The target is the DUF6265 family protein from Flavobacteriaceae, possibly one domain of it.

Target sequence: MRLLIPLLLLNWGLTHAQNTLQLEEGESSPNATLDGVAWIEGSWQGEALGGKVEEIWSPALGGSMMFSFKLVHDGKISFYEFGHIQEKDNTLVLQLKHFNGNLTGWETQKETVDFKLVKLEKDKVYFEGLTMEKLDGDEMQVSVVVGQEGKTKELVFNYRKYY

Starting binder, 71 residues: PFFIDLKNPQMFKILLELLKDAMKKSDDDDGDEETIDILKFLLQMFKDRYNKDGDDFDFFAEDFGIDIDDD

Backbone model:
Amino acid sequence: MRLLIPLLLLNWGLTHAQNTLQLEEGESSPNATLDGVAWIEGSWQGEALGGKVEEIWSPALGGSMMFSFKLVHDGKISFYEFGHIQEKDNTLVLQLKHFNGNLTGWETQKETVDFKLVKLEKDKVYFEGLTMEKLDGDEMQVSVVVGQEGKTKELVFNYRKYY
Amino acid sequence: PFFIDLKNPQMFKILLELLKDAMKKSDDDDGDEETIDILKFLLQMFKDRYNKDGDDFDFFAEDFGIDIDDD
Repeated sequence: MRLLIPLLLLNWGLTHAQNTLQLEEGESSPNATLDGVAWIEGSWQGEALGGKVEEIWSPALGGSMMFSFKLVHDGKISFYEFGHIQEKDNTLVLQLKHFNGNLTGWETQKETVDFKLVKLEKDKVYFEGLTMEKLDGDEMQVSVVVGQEGKTKELVFNYRKYY
Repeated sequence: PFFIDLKNPQMFKILLELLKDAMKKSDDDDGDEETIDILKFLLQMFKDRYNKDGDDFDFFAEDFGIDIDDD
């Protein structure tokens, strides 16, 4: 029993996500407005997978908070994301597209990558497989689930506000 | 937020570049070892999806120079 507990905590391929959530079958997103995620506004910087990341969020306007993301590796742009959190159908959705450093897109014109809202708390928003949490000070933690049924891993990225 | 799209070949190429660099820098940095483990995990997930079509990829570091741009 003692050896199994430590091994389960260290096994990335067999553990369920701890910080992320999914909607259950038949469950719909809760009611929400952008006021509940207004804390995300600002300029954030961190590191991920050996590169530097920057993520910039606009204030709410027109029912939308826009963002840009970049990953910088070896002094060069690896890729961008552009997207938003939008109020839609009395709830929130996070949508994004990926671009190369020359702004050629990965998704087609009408295709987006979408994350439905699962739960909204004072300092924490859960989208499907994607959680953003305000920490003390000027820090934010972003948790993303990667993988498929039976084999998933939760990646955690730490951001700090900068100006 | 950093979303890793395991279905897109552009993401696969980016992860390979990140892994190559992390392996070059790994000698004295514990953070690089965790990064390498994560990157290998992600690349293995790409390999697993690709093997359903009967194609076989080698994701080891010395083999990352193999032609992956075959469009």

Every structure and every verdict on binding below is computed, resting on a model's own judgement of the interface and not on any measurement.

The first variant carries one replacement, T35I, in the binder's second helix. Predicted binding is unchanged, so the starting design remains the running best. Thr35 lies against the target's Leu49, and Ile35 does the same. Isoleucine is the greasier of the two and might be expected to suit a leucine better, but the contact is already made with threonine, and the model sees no benefit in the exchange.

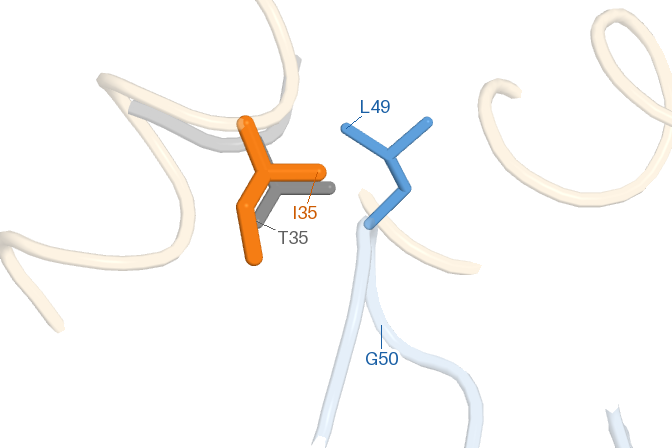
Close-up of T35I beside target residues Leu49 and Gly50, with the old side chain in gray, the new one in orange and the target's residues in blue. Throughout, dashed lines are the polar contacts of just the one model drawn; the discussion ignores those that don't recur across predictions.

The next variant combines E17A in the first helix with L42I and D48E in the second. Predicted binding is stronger, and all three replacements are carried forward. Residue 17 sits at the edge of the interface, only grazing the target's His73 before and after. Ile42 keeps Leu42's contact with Val146, and Glu48 keeps the salt bridge that Asp48 forms with Lys151. Elsewhere, the binder's Leu6 now touches Gly147 and its Lys52 pairs with Glu149. Those additions may contribute, but the replacements arrive together and none can be given the credit.

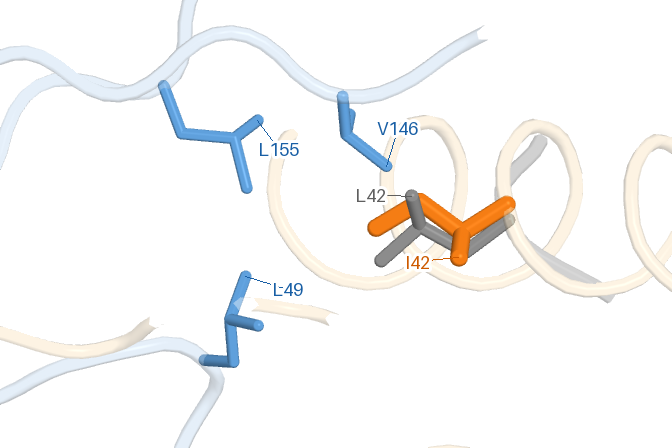
Close-up of L42I with target residues Leu49, Val146 and Leu155.

A single replacement follows at the same edge of the first helix: A17Q. The modelled interaction gets weaker, and Ala17 stays. Neither side chain does more than graze His73, and the binder's Pro1 even picks up a contact with Leu94. The contacts therefore don't account for the loss. One possibility is that a longer, polar side chain gains nothing here to repay its placement beside the target.

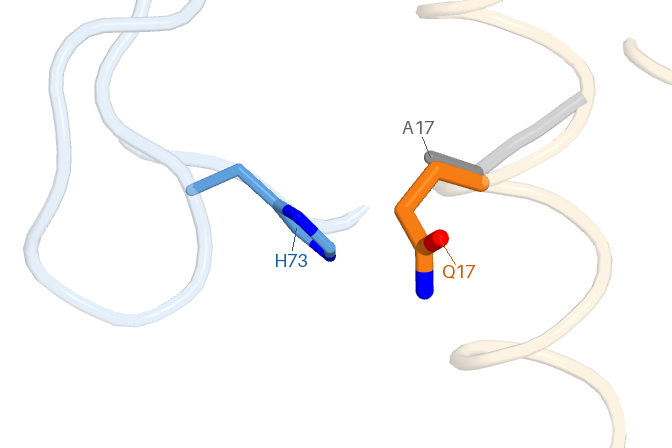
Close-up of A17Q beside target residue His73.

At the very start of the binder, in its first loop, comes P1I. It makes predicted binding stronger, and since it is the only change, the gain belongs to it; Ile1 joins the running best. Pro1 rests on the target's Phe67 and Leu130. Ile1 keeps Leu130, adds Leu96 and Phe115, and its backbone hydrogen-bonds to Glu55 and Glu81. The backbone of neighbouring Phe2 also bonds to Glu81, and Ile42 reaches Leu155. A likely reason is that a greasy side chain suits this greasy patch while the backbone satisfies the polar groups nearby.

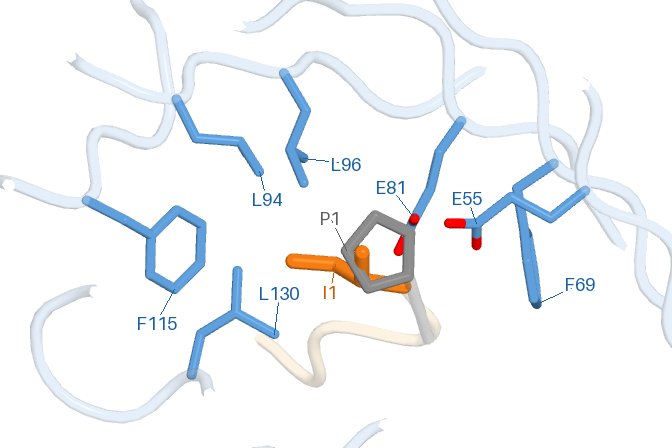
Close-up of P1I among target residues Glu55, Phe69, Glu81, Leu94, Leu96, Phe115 and Leu130.

Further along that loop, D5P is tried alone. The modelled interaction holds level, and Asp5 is kept. Asp5 has no lasting contact with the target in this version of the design, whereas Pro5 lies against His98 and Trp106. Around it, Phe2 gains Leu155 and Leu6 gains Gln148, but Ile38 loses Lys153 and Ile42 loses Leu155. These gains and losses may simply offset one another.

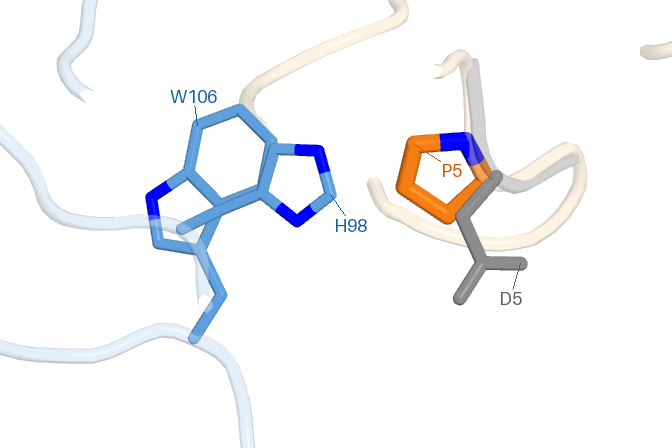
Close-up of D5P with target residues His98 and Trp106.

Another variant changes both the loop and the helices: I1V, F3M, I14T and I38L. Predicted binding is far weaker, and none of them is kept. Val1 holds its backbone bonds to Glu55 and Glu81 but gives up Leu96 and Phe115. Met3 keeps its backbone bonds to Glu81 and His98, and trades contacts with His98 and Val113 for Leu96, Leu130 and Val144. Thr14 retains Trp106 but loses Ser78 and Phe79, while Leu38 gains Leu155. Phe2, itself unaltered, loses Ala48, Leu71 and its backbone bond to Glu81. The smaller side chains at 1 and 14 may fill their sites less well, though the shares of blame can't be separated.

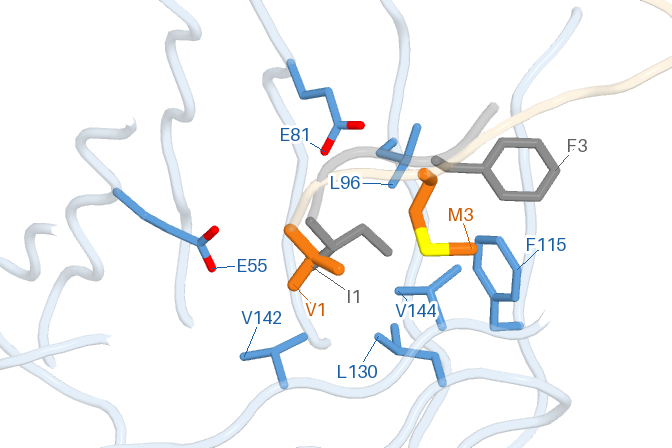
Close-up of I1V and F3M with target residues Glu55, Glu81, Leu96, Phe115, Leu130, Val142 and Val144.

In the middle of the first helix, L18P stands alone. The modelled interaction gets much weaker, and Leu18 remains. Pro18 still touches His73, as Leu18 does, so the damage shows up elsewhere: Phe2 loses Ala48, Leu71 and its backbone bond to Glu81, despite new contacts made by Ile1, Phe2 and Leu6. Proline cannot supply the usual backbone hydrogen bond inside a helix, and a disturbed helix is a plausible cause.

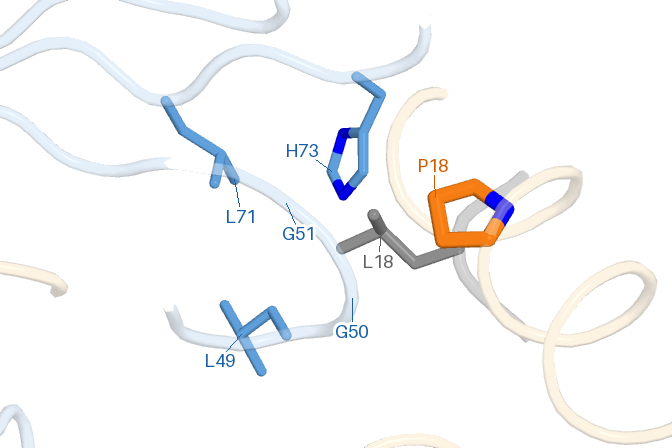
Close-up of L18P beside target residues Leu49, Gly50, Gly51, Leu71 and His73.

The same helix is changed again by A17P and L18I, joined by F41D in the second helix. Predicted binding comes out even with the running best, which is left as it was. Pro17 loses the faint touch on His73, and Ile18 keeps Leu18's contact there. Asp41 gives up Lys151 but stays on Lys153, now with a salt bridge, as expected of opposite charges; Ile42 loses Val146. Proline at 17 is thus tolerated in this combination, which warns against blaming any proline in this helix by default.

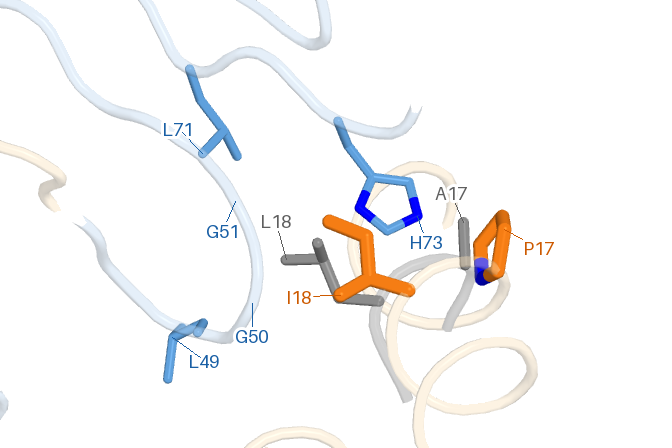
Close-up of L18I and A17P beside target residues Leu49, Gly50, Gly51, Leu71 and His73.

Near the end of the first helix, the replacement is D21H. This weakens predicted binding, and Asp21 is retained. Asp21 both hydrogen-bonds to the target's His73 and rests against it; His21 preserves only the resting contact. Met11 also loses Phe79, while Ile1 gains Met132 and Met45 gains Lys151. The missing hydrogen bond is the likeliest explanation, since an acidic side chain is a natural partner for a histidine.

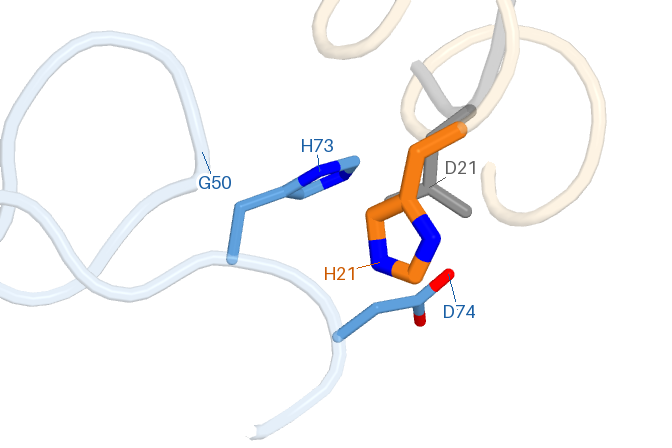
Close-up of D21H with target residues Gly50, His73 and Asp74.

Now four replacements arrive together: F2M and F3Y in the first loop, I38M and M45L in the second helix. The model predicts stronger binding, and all four enter the running best. Met2 sits in the greasy pocket that Phe2 occupies, keeping Leu49, Phe69, Leu71, Phe79 and Phe157, exchanging Ala48 for Leu155, and retaining the backbone bond to Glu81. Tyr3 repeats every contact of Phe3. Met38 adds Leu155 to Leu49 and Lys153, and Leu45 moves from Val146 to Lys151. Asp5 gains Trp106, while Ile42 loses Leu155. Flexible, greasy methionine may suit positions 2 and 38, but no single replacement is isolated.

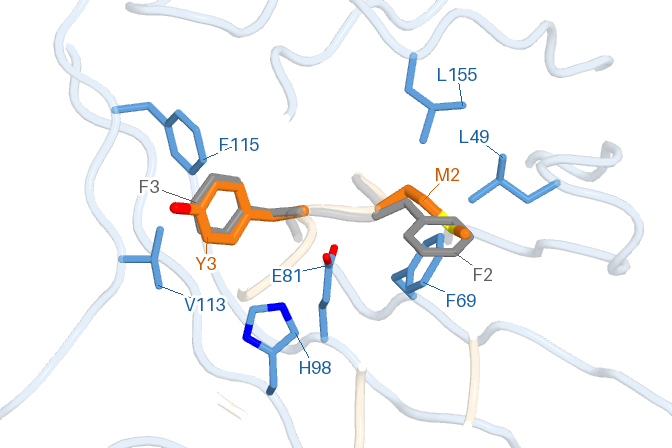
Close-up of F2M and F3Y with target residues Leu49, Phe69, Glu81, His98, Val113, Phe115 and Leu155.

The first helix is altered next by I14L, A17V and L18F, with K52R in the second. The modelled interaction becomes weaker, and the running best stands. On contacts alone this is surprising. Leu14 matches Ile14 on Ser78, Phe79 and Trp106; Val17 still only grazes His73; Phe18 adds Leu49, Leu71 and Ser78 to His73; and Arg52 forms a salt bridge with Glu149. The one listed loss is Asp5's touch on Trp106. The contacts leave the result unexplained, and bulk at 17 or 18 is only a possible culprit.

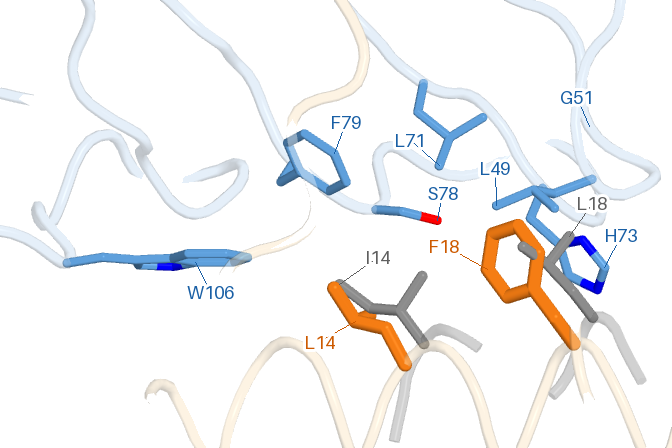
Close-up of L18F and I14L with target residues Leu49, Gly51, Leu71, His73, Ser78, Phe79 and Trp106.

A more polar set comes next: L6K in the loop, I14Q and A17V in the first helix, E48Q in the second. Predicted binding falls a long way, and nothing is adopted. Lys6 gains a salt bridge with Glu111 but leaves Gly147 and Gln148. Gln14 hydrogen-bonds to Ser78 yet gives up Phe79 and Trp106. Val17 still grazes His73, and Gln48, being uncharged, loses the salt bridge with Lys151. Met2 also slips off Phe69, Leu71 and Phe157. Trading greasy contact for polar contact looks unfavorable overall, though the share of each replacement is unknown.

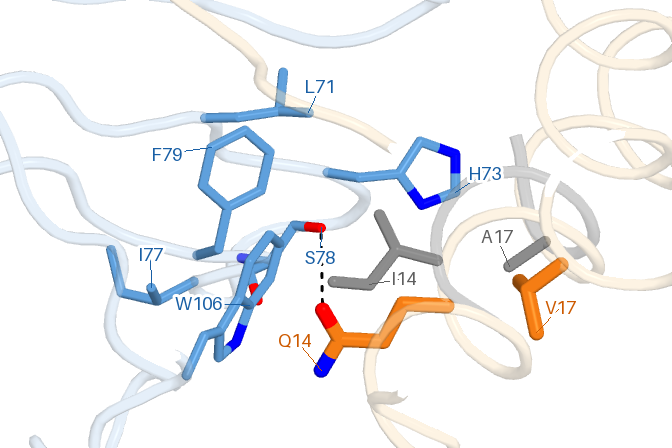
Close-up of I14Q and A17V with target residues Leu71, His73, Ile77, Ser78, Phe79 and Trp106.

D5P returns on the newer background, accompanied by L16V in the first helix and I66A in the tail. Predicted binding does not move, and the running best is unaltered. Pro5 keeps Trp106, adds His98 and removes a negative charge from near the target's Glu107, yet no benefit registers. Residues 16 and 66 have no lasting contact with the target in either form, which fits their small effect.

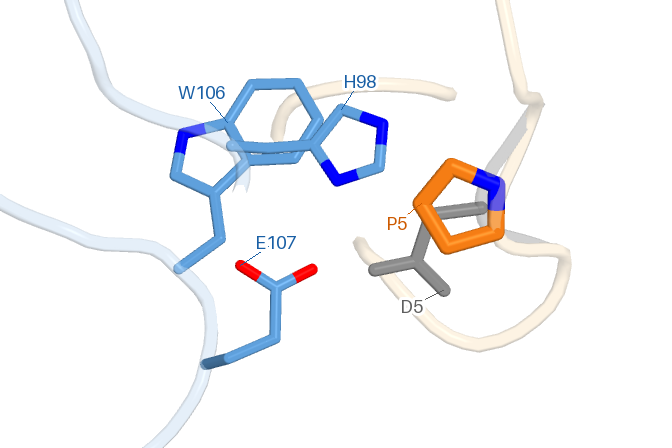
Close-up of D5P with target residues His98, Trp106 and Glu107.

In the loop between the helices, D29S is made by itself. The modelled interaction is as strong as before, no more and no less, and Asp29 stays. Neither aspartate nor serine meets the target here, so a neutral result is what one would expect.

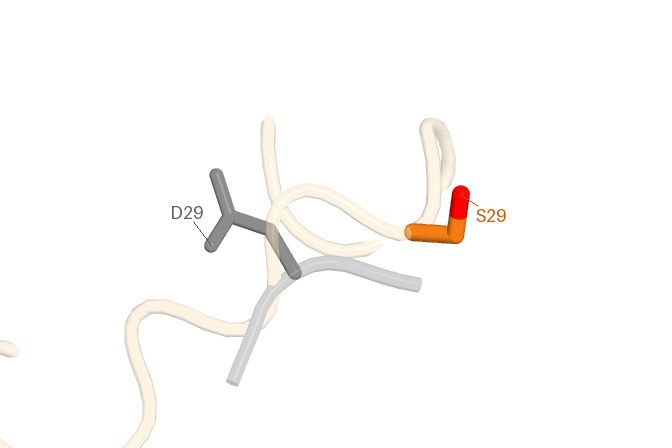
Close-up of D29S, with the old binder laid onto the new pose and no target residue close enough to be drawn.

The greasy pocket is revisited with M2H, alongside T35L and L45H in the second helix. Predicted binding is far weaker, and Met2, Thr35 and Leu45 all remain. His2 hydrogen-bonds to Glu55 and Glu81 and touches Glu55, Phe67, Leu96 and Leu130, abandoning Met2's pocket. Ile1 shifts onto Leu49, Phe69 and Leu155, losing its backbone bonds to Glu55 and Glu81. Leu35 still meets Leu49, and the side chain of His45 bonds to the backbone of Lys151. A polar histidine probably suits the pocket less than methionine, although its partners in this variant may share the blame.

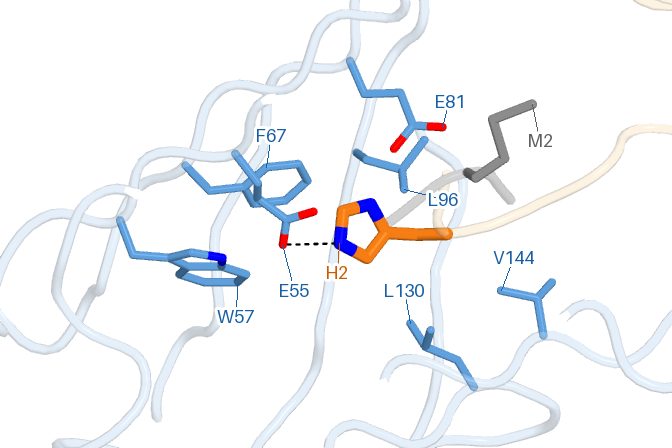
Close-up of M2H, with the old binder laid onto the new pose, and target residues Glu55, Trp57, Phe67, Glu81, Leu96, Leu130 and Val144.

At the beginning of the first helix, Q10N is tested alone. The model rates the two versions equally, and Gln10 is kept. Both side chains lie against the target's Trp106, and Asn10 adds a hydrogen bond to Asn100. The two residues carry the same kind of polar group, which may be why they are interchangeable; the extra bond brings no visible advantage.

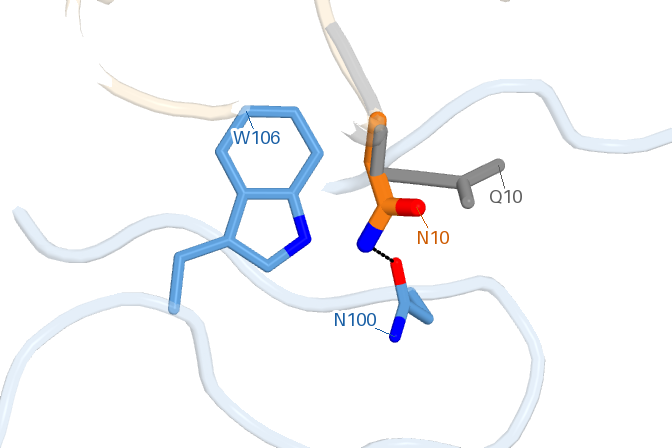
Close-up of Q10N with target residues Asn100 and Trp106.

Also in the first helix, L15E swaps a greasy residue for a charged one. Predicted binding is essentially unchanged, and Leu15 stays. Either residue only brushes Leu49, so little depends on its chemistry. Phe41 and Leu45 gain contacts with Val146, without a measurable lift in the prediction.

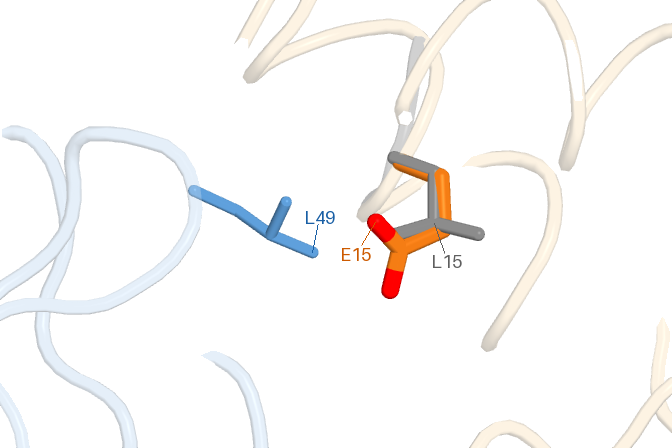
Close-up of L15E beside target residue Leu49.

The first loop changes again with M2E and D5A, together with L39F in the second helix. The modelled interaction is much weaker, and the running best keeps its own residues. Here the whole binder shifts on the target. Glu2 has no lasting contact, Ala5 only brushes Val146, and Phe39 loses Leu49. Ile1 gives up Leu96, Leu130 and its backbone bond to Glu55. New contacts from Gln10 to Asn100, Leu18 to Leu71 and Lys25 to Asp74 don't compensate. A negative charge is a poor match for a greasy pocket, which may be part of the cause, but the replacements can't be told apart.

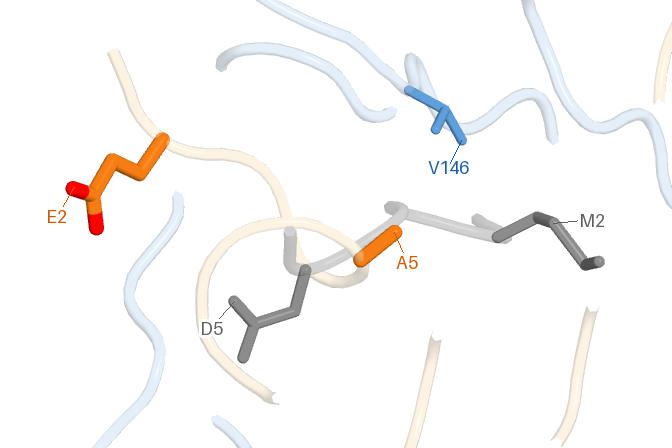
Close-up of M2E and D5A, with the old binder laid onto the new pose, and target residue Val146.

L16V is also examined without companions. Predicted binding stays where it was, and Leu16 is retained. Neither residue has a lasting contact with the target, so trimming this side chain changes nothing the model can see at the interface.

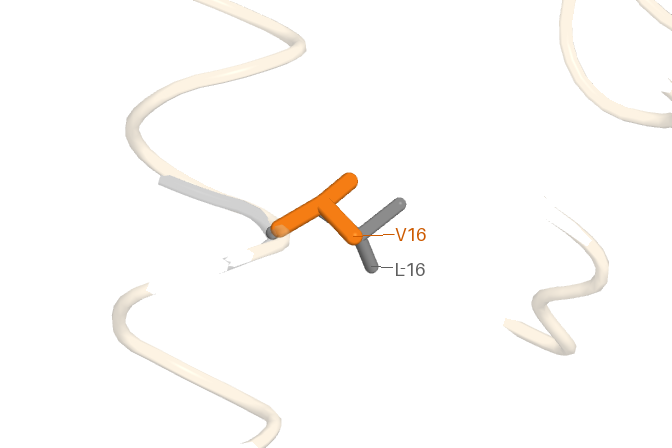
Close-up of L16V, with no target residue close enough to be drawn.

The overall best is therefore the variant that brought in F2M, F3Y, I38M and M45L, on top of P1I, E17A, L42I and D48E. Its predicted binding is far stronger than the starting design's, and the model places it with confidence.

Final binder: IMYIDLKNPQMFKILLALLKDAMKKSDDDDGDEETIDMLKFILQLFKERYNKDGDDFDFFAEDFGIDIDDD

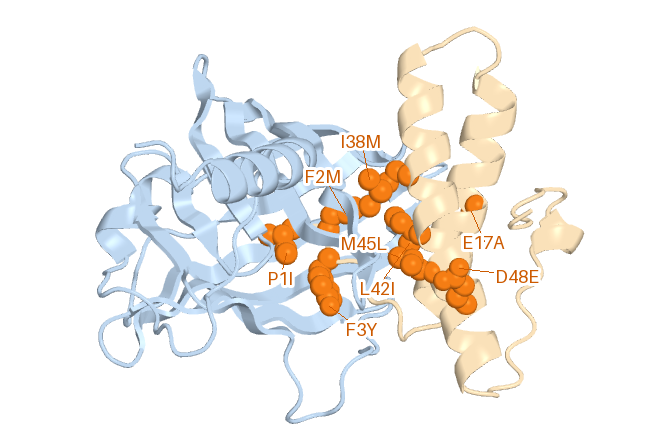
The whole final complex, with the target in pale blue, the binder in pale orange and the side chains that differ from the start as orange spheres.

What this target wants, so far as the predictions go, is a greasy first loop held down by its own backbone. Position 1 favors isoleucine against Leu96, Phe115 and Leu130, the clearest single gain. Position 2 favors a large greasy side chain, methionine or phenylalanine, in the pocket of Leu49, Phe69, Leu71, Phe79 and Phe157; histidine and glutamate there appear only in much weaker combinations. Position 3 accepts an aromatic residue, phenylalanine or tyrosine, beside His98, Val113 and Phe115.

In the first helix, isoleucine at 14 looks well matched to Phe79 and Trp106, since threonine, leucine and glutamine all occur in weaker variants, though never alone. Position 17 prefers alanine to glutamine, position 18 should not be proline, and aspartate at 21 earns its place through His73. In the second helix, greasy residues suit 38, 42 and 45, where they meet Leu49, Leu155, Val146 and Lys151, and an acidic residue at 48 can pair with Lys151.

Positions 10, 15, 16 and 29 tolerate the single replacements tried, as do 5 with proline and 35 with isoleucine, so they offer room for other needs. The predictions advise against putting charge or extra polarity into the greasy pocket, and against counting a new contact as a gain in itself: several variants add hydrogen bonds or salt bridges and are still predicted to bind no better, or worse.